A minibinder for the methyltransferase RsmD

The surface this binder covers is part strand and part helix. The strands, near the start of the target chain, mix histidines and basic residues with hydrophobic side chains, while the helical part offers charged, polar and nonpolar groups. The target is the 16S rRNA (guanine(966)-N(2))-methyltransferase RsmD from the Terrabacteria group, and the binder, a chain of 73 residues, meets it with two helices.

Target sequence: MLAKGRVIAGKYRHRHLIALFDEKTRTTKDRVKEAIFSAVGDYINGKTVLDLFAGTGALGIEAISRGAAHGIFCENDSKTYDVLTGNLQMIEEPYNLYFEDYKSALAKIKPNSVSIVIIDPPYRYDIDEIINNVFKAKILTNSYTLVLETDKEYAGVINNAKIKKYKYGLTHVTIIRGEL

Starting binder: MTLAEFKELAEAIRRELVQRGVAFGNRVRDESGGKDEEAVDRAFAFVKRVIERFEAVAERIKRRLRRHEHHHQ

Co-folded model of the target and the binder:
Amino acid sequence: MLAKGRVIAGKYRHRHLIALFDEKTRTTKDRVKEAIFSAVGDYINGKTVLDLFAGTGALGIEAISRGAAHGIFCENDSKTYDVLTGNLQMIEEPYNLYFEDYKSALAKIKPNSVSIVIIDPPYRYDIDEIINNVFKAKILTNSYTLVLETDKEYAGVINNAKIKKYKYGLTHVTIIRGEL
Amino acid sequence: MTLAEFKELAEAIRRELVQRGVAFGNRVRDESGGKDEEAVDRAFAFVKRVIERFEAVAERIKRRLRRHEHHHQ
Repeated sequence: MLAKGRVIAGKYRHRHLIALFDEKTRTTKDRVKEAIFSAVGDYINGKTVLDLFAGTGALGIEAISRGAAHGIFCENDSKTYDVLTGNLQMIEEPYNLYFEDYKSALAKIKPNSVSIVIIDPPYRYDIDEIINNVFKAKILTNSYTLVLETDKEYAGVINNAKIKKYKYGLTHVTIIRGEL
Repeated sequence: MTLAEFKELAEAIRRELVQRGVAFGNRVRDESGGKDEEAVDRAFAFVKRVIERFEAVAERIKRRLRRHEHHHQ
């Protein structure tokens, strides 16, 4: 049930966290994290990142470790939220926690304040609906990046944005870089 | 004690176990300078066992409280 995870690079490199993943899938998760943050690159430095479906916080924590200045984490499941808060104990950078549904959290986030949104939702969610709700919430800075981790290829179109798609086994990663 | 009250207490205790467990595992790693992965693995295996045992006991208590409240409501 609970498994060891780790931060791959940056300030917190090699620090361990509790994860809910099967150990046999751990290598794939590391490859996905490396791919995501290699694609985001130096843009992350000094930015505010939102981990909208945080889980254990692995992606948002990796973002902070690699240079994000502020993290926002949303998680709706109480057991998972406990793991998230435990994993965040090592983080010195400021962060905000939302123990609530992602739509409710979006309504509370300051306008024009988030540069990077990580969207790794449970597969039952409609990714197009989530993206639409993110835009409707007006939380994005003018230059923004969306990171999607899904079980199906993202097929949408977003105005004034460049979309790069990657596949790692059954996992699809989509990096959307846009301007409002 | 009501089911609701017990749930709140159990969640608070689980949070402490997770938070202290992560801190413990990272301390083991830091003290070994990152060179003793077996010690780190044993530390997190211990943390996992403690949390799992707590959850099993908590679930038995929740089931008992749920049945009691059902019979009185």

All structures and shifts in binding here are computed, and none is measured. Each mutant is made from the best design so far, called the reference, and is compared with it.

We begin on the binder's first helix, where E11 only grazes the target's S78 and D82. Suppose E11H were present. Would we expect a poorer binder?

Prediction: No, a far better one. H11 rests against both residues and forms a hydrogen bond with D82. The gain probably comes from replacing a negative charge near an aspartate with a ring that can donate a hydrogen bond to it. E11H is carried forward.

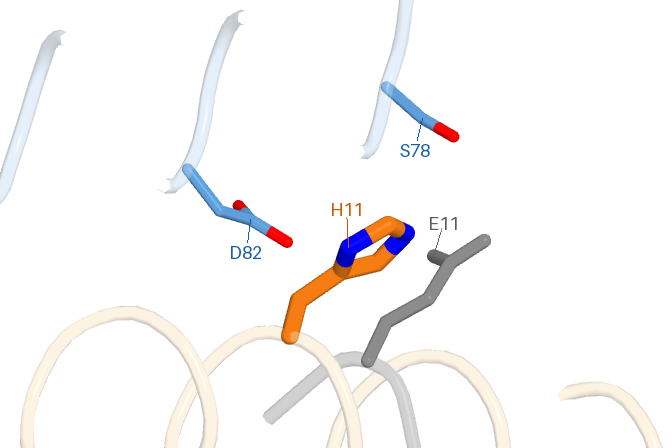
E11H beside the target's S78 and D82, with the old side chain in gray, the new one in orange and target residues in blue. Here and below, any dashes link polar atoms that lie close in one sampled model; the text goes by what most predictions agree on, which may be fewer bonds.

Further along that helix, the binder's Q19 lies against the target's Q89. How should Q19L rank against the reference?

Prediction: Far below it, so Q19 stays. The mutant cannot be placed on the target with confidence, which leaves no new contacts to inspect. One possibility is that a branched, nonpolar leucine fits poorly where the flexible glutamine lies.

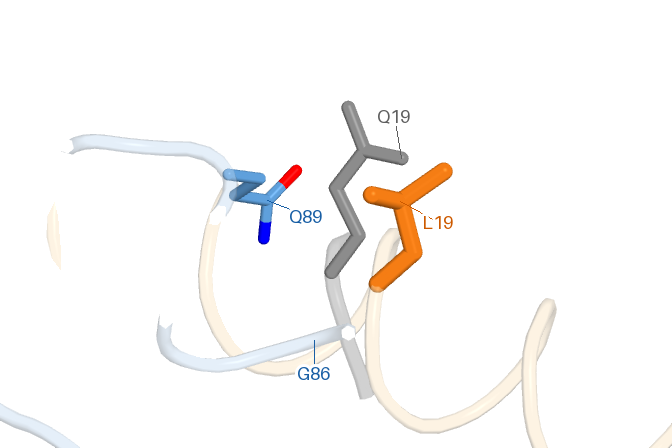
Q19L with the target's G86 and Q89.

The binder's R14 touches the target's K79 and forms a salt bridge with its D82. Is R14L likely to be affinity-enhancing, affinity-reducing or affinity-neutral?

Prediction: Affinity-enhancing. L14 still touches D82, and on the second helix the binder's V40 gains contact with the target's K4. The salt bridge may be dispensable because the binder's R15 also pairs with D82, and removing a positive charge beside K79 may help. R14L joins E11H in the reference.

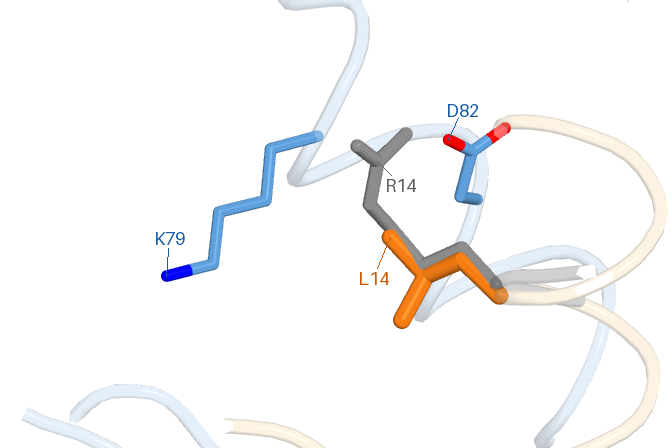
R14L with the target's K79 and D82.

D30, on the binder's first helix, makes a salt bridge with the target's R15. If we introduce D30F, should binding weaken?

Prediction: Yes, greatly, and D30 is retained. No reliable arrangement of the complex emerges. Phenylalanine cannot offer the arginine a negative charge, so the lost pairing is a plausible cause.

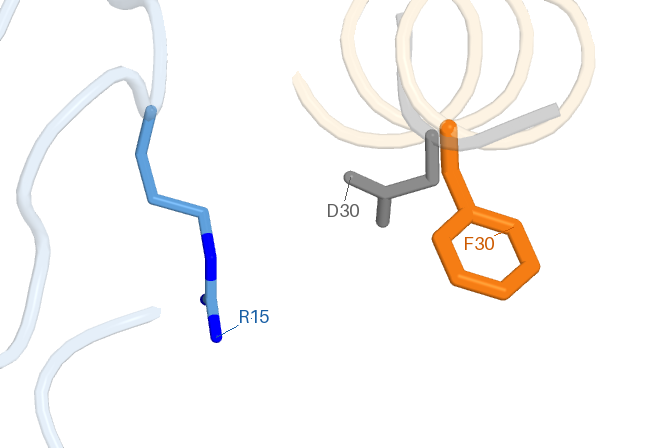
D30F with the target's R15.

The binder's own R15, on the first helix, touches the target's T85 and forms a salt bridge with D82. Its K48, on the second helix, lies against the target's L2. Where does R15T+K48Y rank against the reference?

Prediction: Far below it, and neither change is kept. T15 still touches T85 but loses D82, while Y48 reaches the target's A3 as well as L2. Elsewhere, the binder's R29 parts from the target's H16, and its V40 from the target's K4. The missing salt bridge is a reasonable suspect, but the changes come together and we cannot divide the blame.

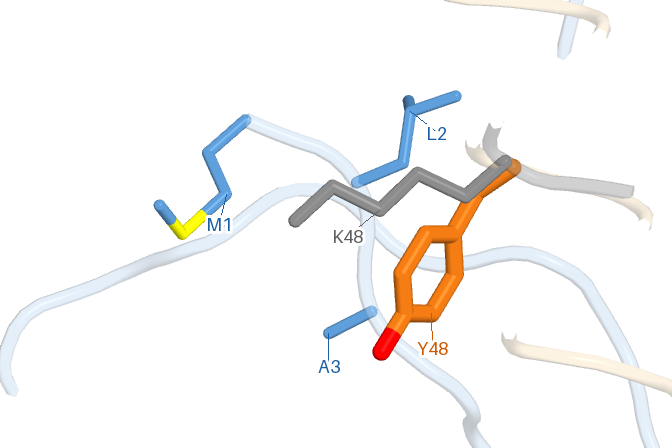
K48Y with the target's M1, L2 and A3.

R29, in the binder's first helix, leans on the target's H14 and H16, close to the like charge of the target's R15. Would you expect R29P to enhance affinity, reduce it or leave it alone?

Prediction: Strongly affinity-reducing, so R29 remains. The modelled complex is too uncertain to read. Proline removes the charge repulsion, but it also gives up a long side chain and lacks the backbone hydrogen that a helix needs, which probably costs much more.

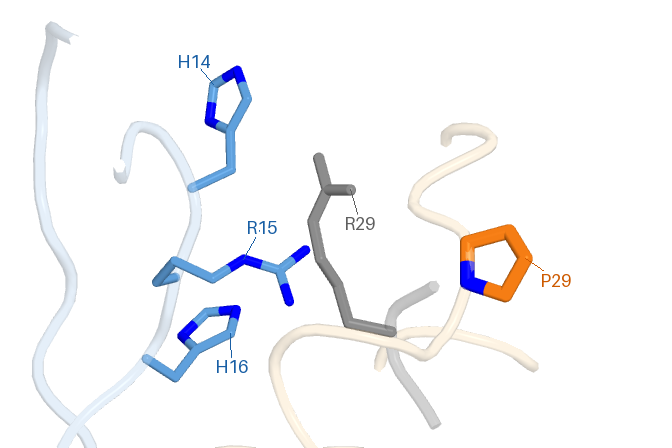
R29P, laid onto the earlier design's pose, with the target's H14, R15 and H16.

On the second helix, the binder's F44 sits among the target's strand residues K4, H16 and I18. Suppose we make F44Y. Is the result likely to be a poorer binder?

Prediction: Yes, a far poorer one, and F44 stays. Y44 touches the same residues, but the surroundings shift. The binder's N26 no longer rests on H16, and its V40 loses K4, while its R29 gains a hydrogen bond to H16 and moves away from the target's R15. These mixed shifts do not clearly explain so large a drop. Perhaps the site has little room for the added hydroxyl.

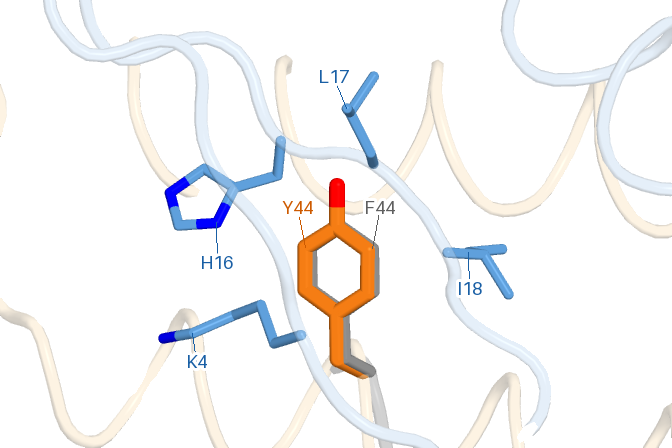
F44Y with the target's K4, H16, L17 and I18.

Back on the first helix, the binder's V22 makes a nonpolar contact with the target's L17. How should V22Q be ranked?

Prediction: Far below the reference, which keeps V22. Q22 leaves L17, touches the target's M90 and forms a hydrogen bond with the backbone of its N87. The binder's V40 also loses the target's K4. It seems that a new hydrogen bond does not repay the cost of putting a longer, polar group in a hydrophobic spot.

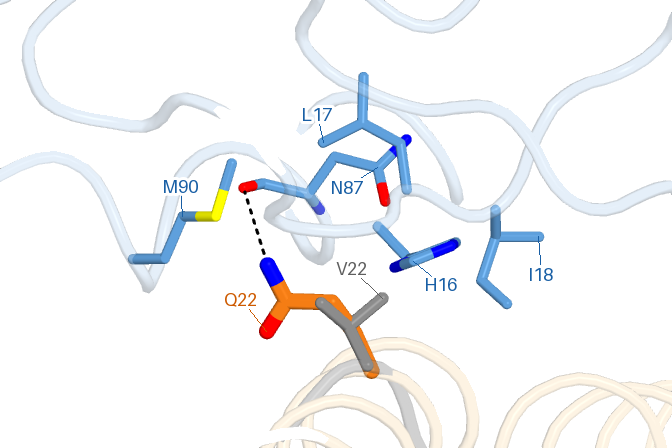
V22Q with the target's H16, L17, I18, N87 and M90.

Return to the binder's F44 and its target neighbours K4, H16 and I18. Would you class F44W as affinity-enhancing, affinity-reducing or affinity-neutral?

Prediction: Affinity-reducing by a wide margin, so the reference stands. W44 keeps those neighbours and adds the target's L17, but the binder's V22 loses L17 and its V40 loses both K4 and H16. Taken with the tyrosine result, this suggests that a side chain larger than phenylalanine unsettles the packing around it.

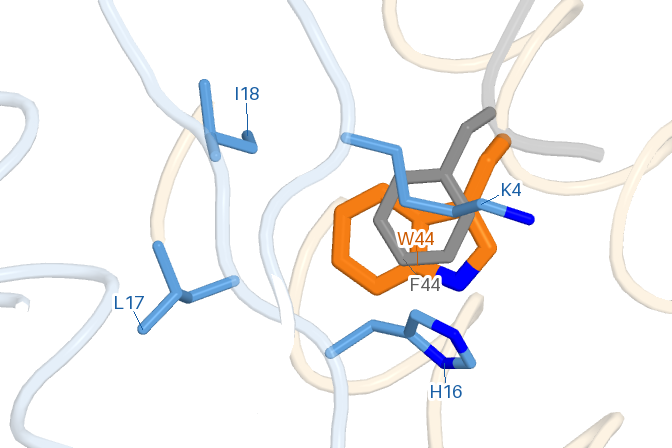
F44W with the target's K4, H16, L17 and I18.

In the current reference, the binder's Q19 touches G86 and Q89 on the target's helix. With Q19K in place, would we expect weaker binding?

Prediction: No, about the same as before, and the change is not adopted. K19 keeps the contact with Q89 but not with G86. Lysine, like glutamine, is flexible and ends in a polar group, so it may bend toward solvent in a way that leucine cannot.

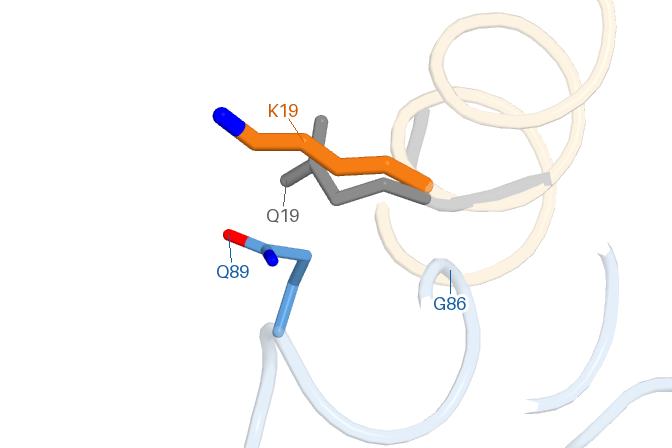
Q19K with the target's G86 and Q89.

The binder's H11 lies against the target's D82 and is hydrogen-bonded to it. Where would you place H11N relative to the reference?

Prediction: Far below it, so H11 is kept. The mutant has no dependable placement on the target. Asparagine can also donate a hydrogen bond, yet histidine outranks both it and glutamate, which hints that the ring's reach and shape matter too.

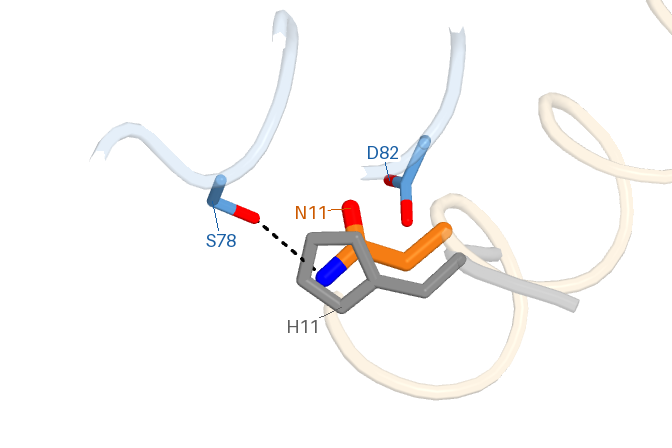
H11N with the target's S78 and D82.

Consider again the salt bridge from the binder's D30 to the target's R15. Should D30P raise affinity, lower it or make no difference?

Prediction: Affinity falls sharply, and D30 stays. How this mutant would sit on the target is unresolved. Like phenylalanine, proline removes the negative charge, the simplest explanation for both results. It may also distort the first helix.

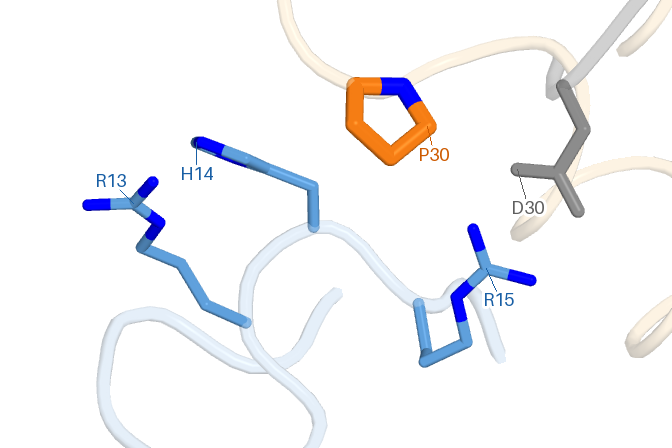
D30P, laid onto the earlier design's pose, with the target's R13, H14 and R15.

The binder's second helix has a salt bridge of its own, from D41 to the target's K4. Suppose D41P were present. Would the design be expected to bind less well?

Prediction: Yes, much less well, and the change is set aside. There is no trustworthy complex to examine. Either the lost charge pair or a disrupted helix could be responsible, and this mutant cannot tell them apart.

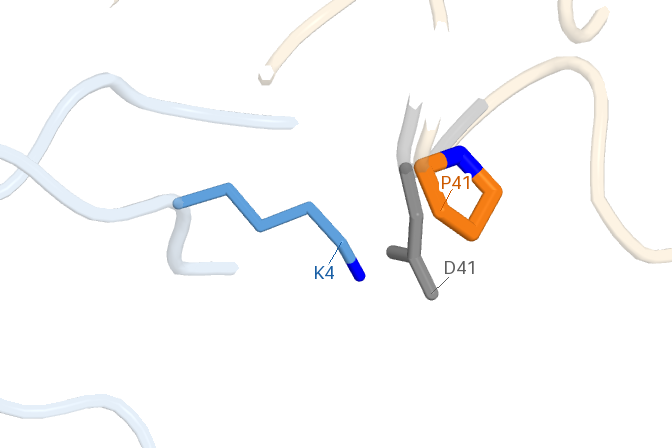
D41P with the target's K4.

The binder's Q19 still lies against the target's G86 and Q89. How should Q19A rank against the reference?

Prediction: Above it, and Q19A is carried forward. A19 touches the same residues, so the contacts alone do not explain the gain. Alanine favors helices, and its methyl group may fit neatly against a glycine. A tight spot would be consistent with the whole series: alanine fits, glutamine and lysine can bend away, and leucine crowds it.

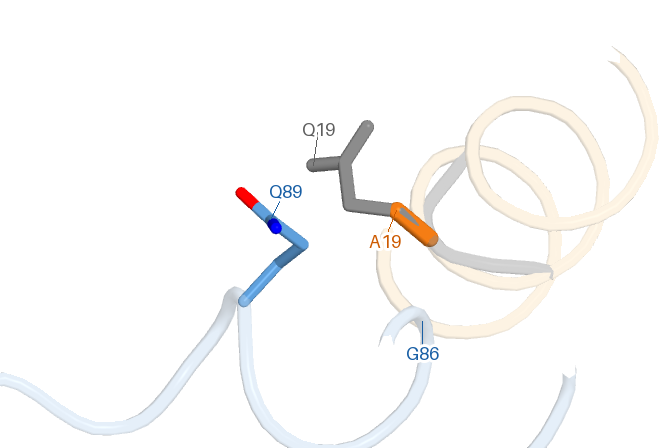
Q19A with the target's G86 and Q89.

On the binder's second helix, V40 now touches the target's H16, and K48 the target's L2. Is V40L+K48F likely to be affinity-enhancing, affinity-reducing or affinity-neutral?

Prediction: Affinity-enhancing, and both changes enter the reference. L40 reaches the target's K4 as well as H16, while F48 spreads over its L2, A3, K4 and I18. Broader nonpolar packing on the strands is the likely reason, though neither change can claim the credit alone. The earlier tyrosine at position 48 comes paired with R15T, so we cannot compare the two rings directly.

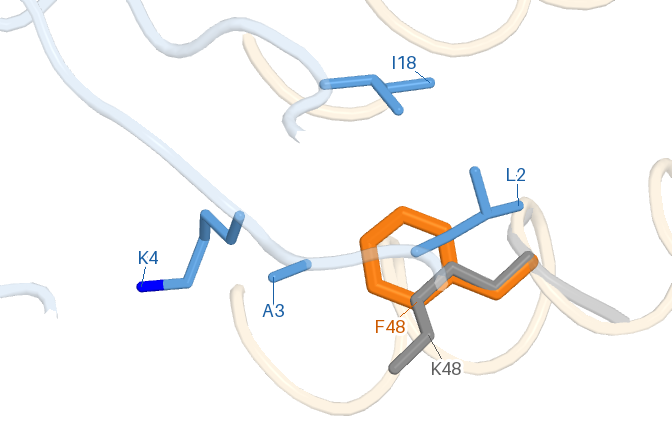
K48F with the target's L2, A3, K4 and I18.

The best design overall is E11H+R14L+Q19A+V40L+K48F. Its interface is modelled with confidence, and it is predicted to bind far better than the starting design.

Final binder: MTLAEFKELAHAILRELVARGVAFGNRVRDESGGKDEEALDRAFAFVFRVIERFEAVAERIKRRLRRHEHHHQ

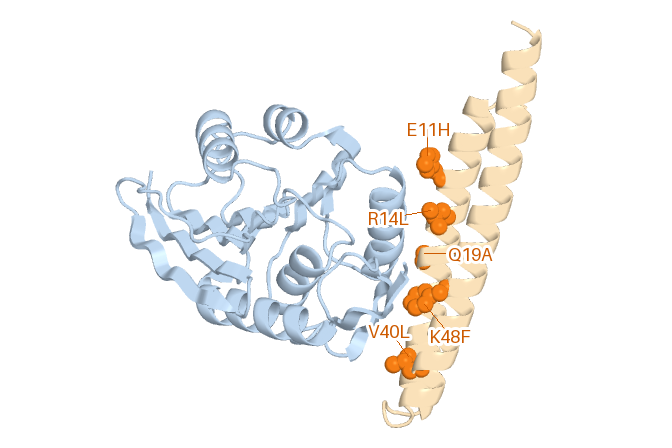
The whole final complex, with the target in pale blue, the binder in pale orange and the side chains that differ from the start as orange spheres.

What, then, does this target want from a binder? Against the target's helix, the predictions favor histidine at binder position 11 to hydrogen-bond with D82, leucine over arginine at 14, and a small alanine at 19 facing G86 and Q89. The binder's R15 keeps a salt bridge with D82, although its contribution is never tested alone.

Against the target's strands, they favor hydrophobic side chains of a suitable size: valine at binder position 22, phenylalanine at 44, and leucine at 40 together with phenylalanine at 48. They also favor keeping the binder's D30 and D41 opposite the target's R15 and K4, and its R29 beside the target's H14.

The predictions argue against proline within the binder's helices, glutamate or asparagine at 11, leucine at 19, glutamine at 22, loss of the acid at 30, and a larger aromatic side chain at 44. An added contact is best judged together with the neighbouring contacts it displaces.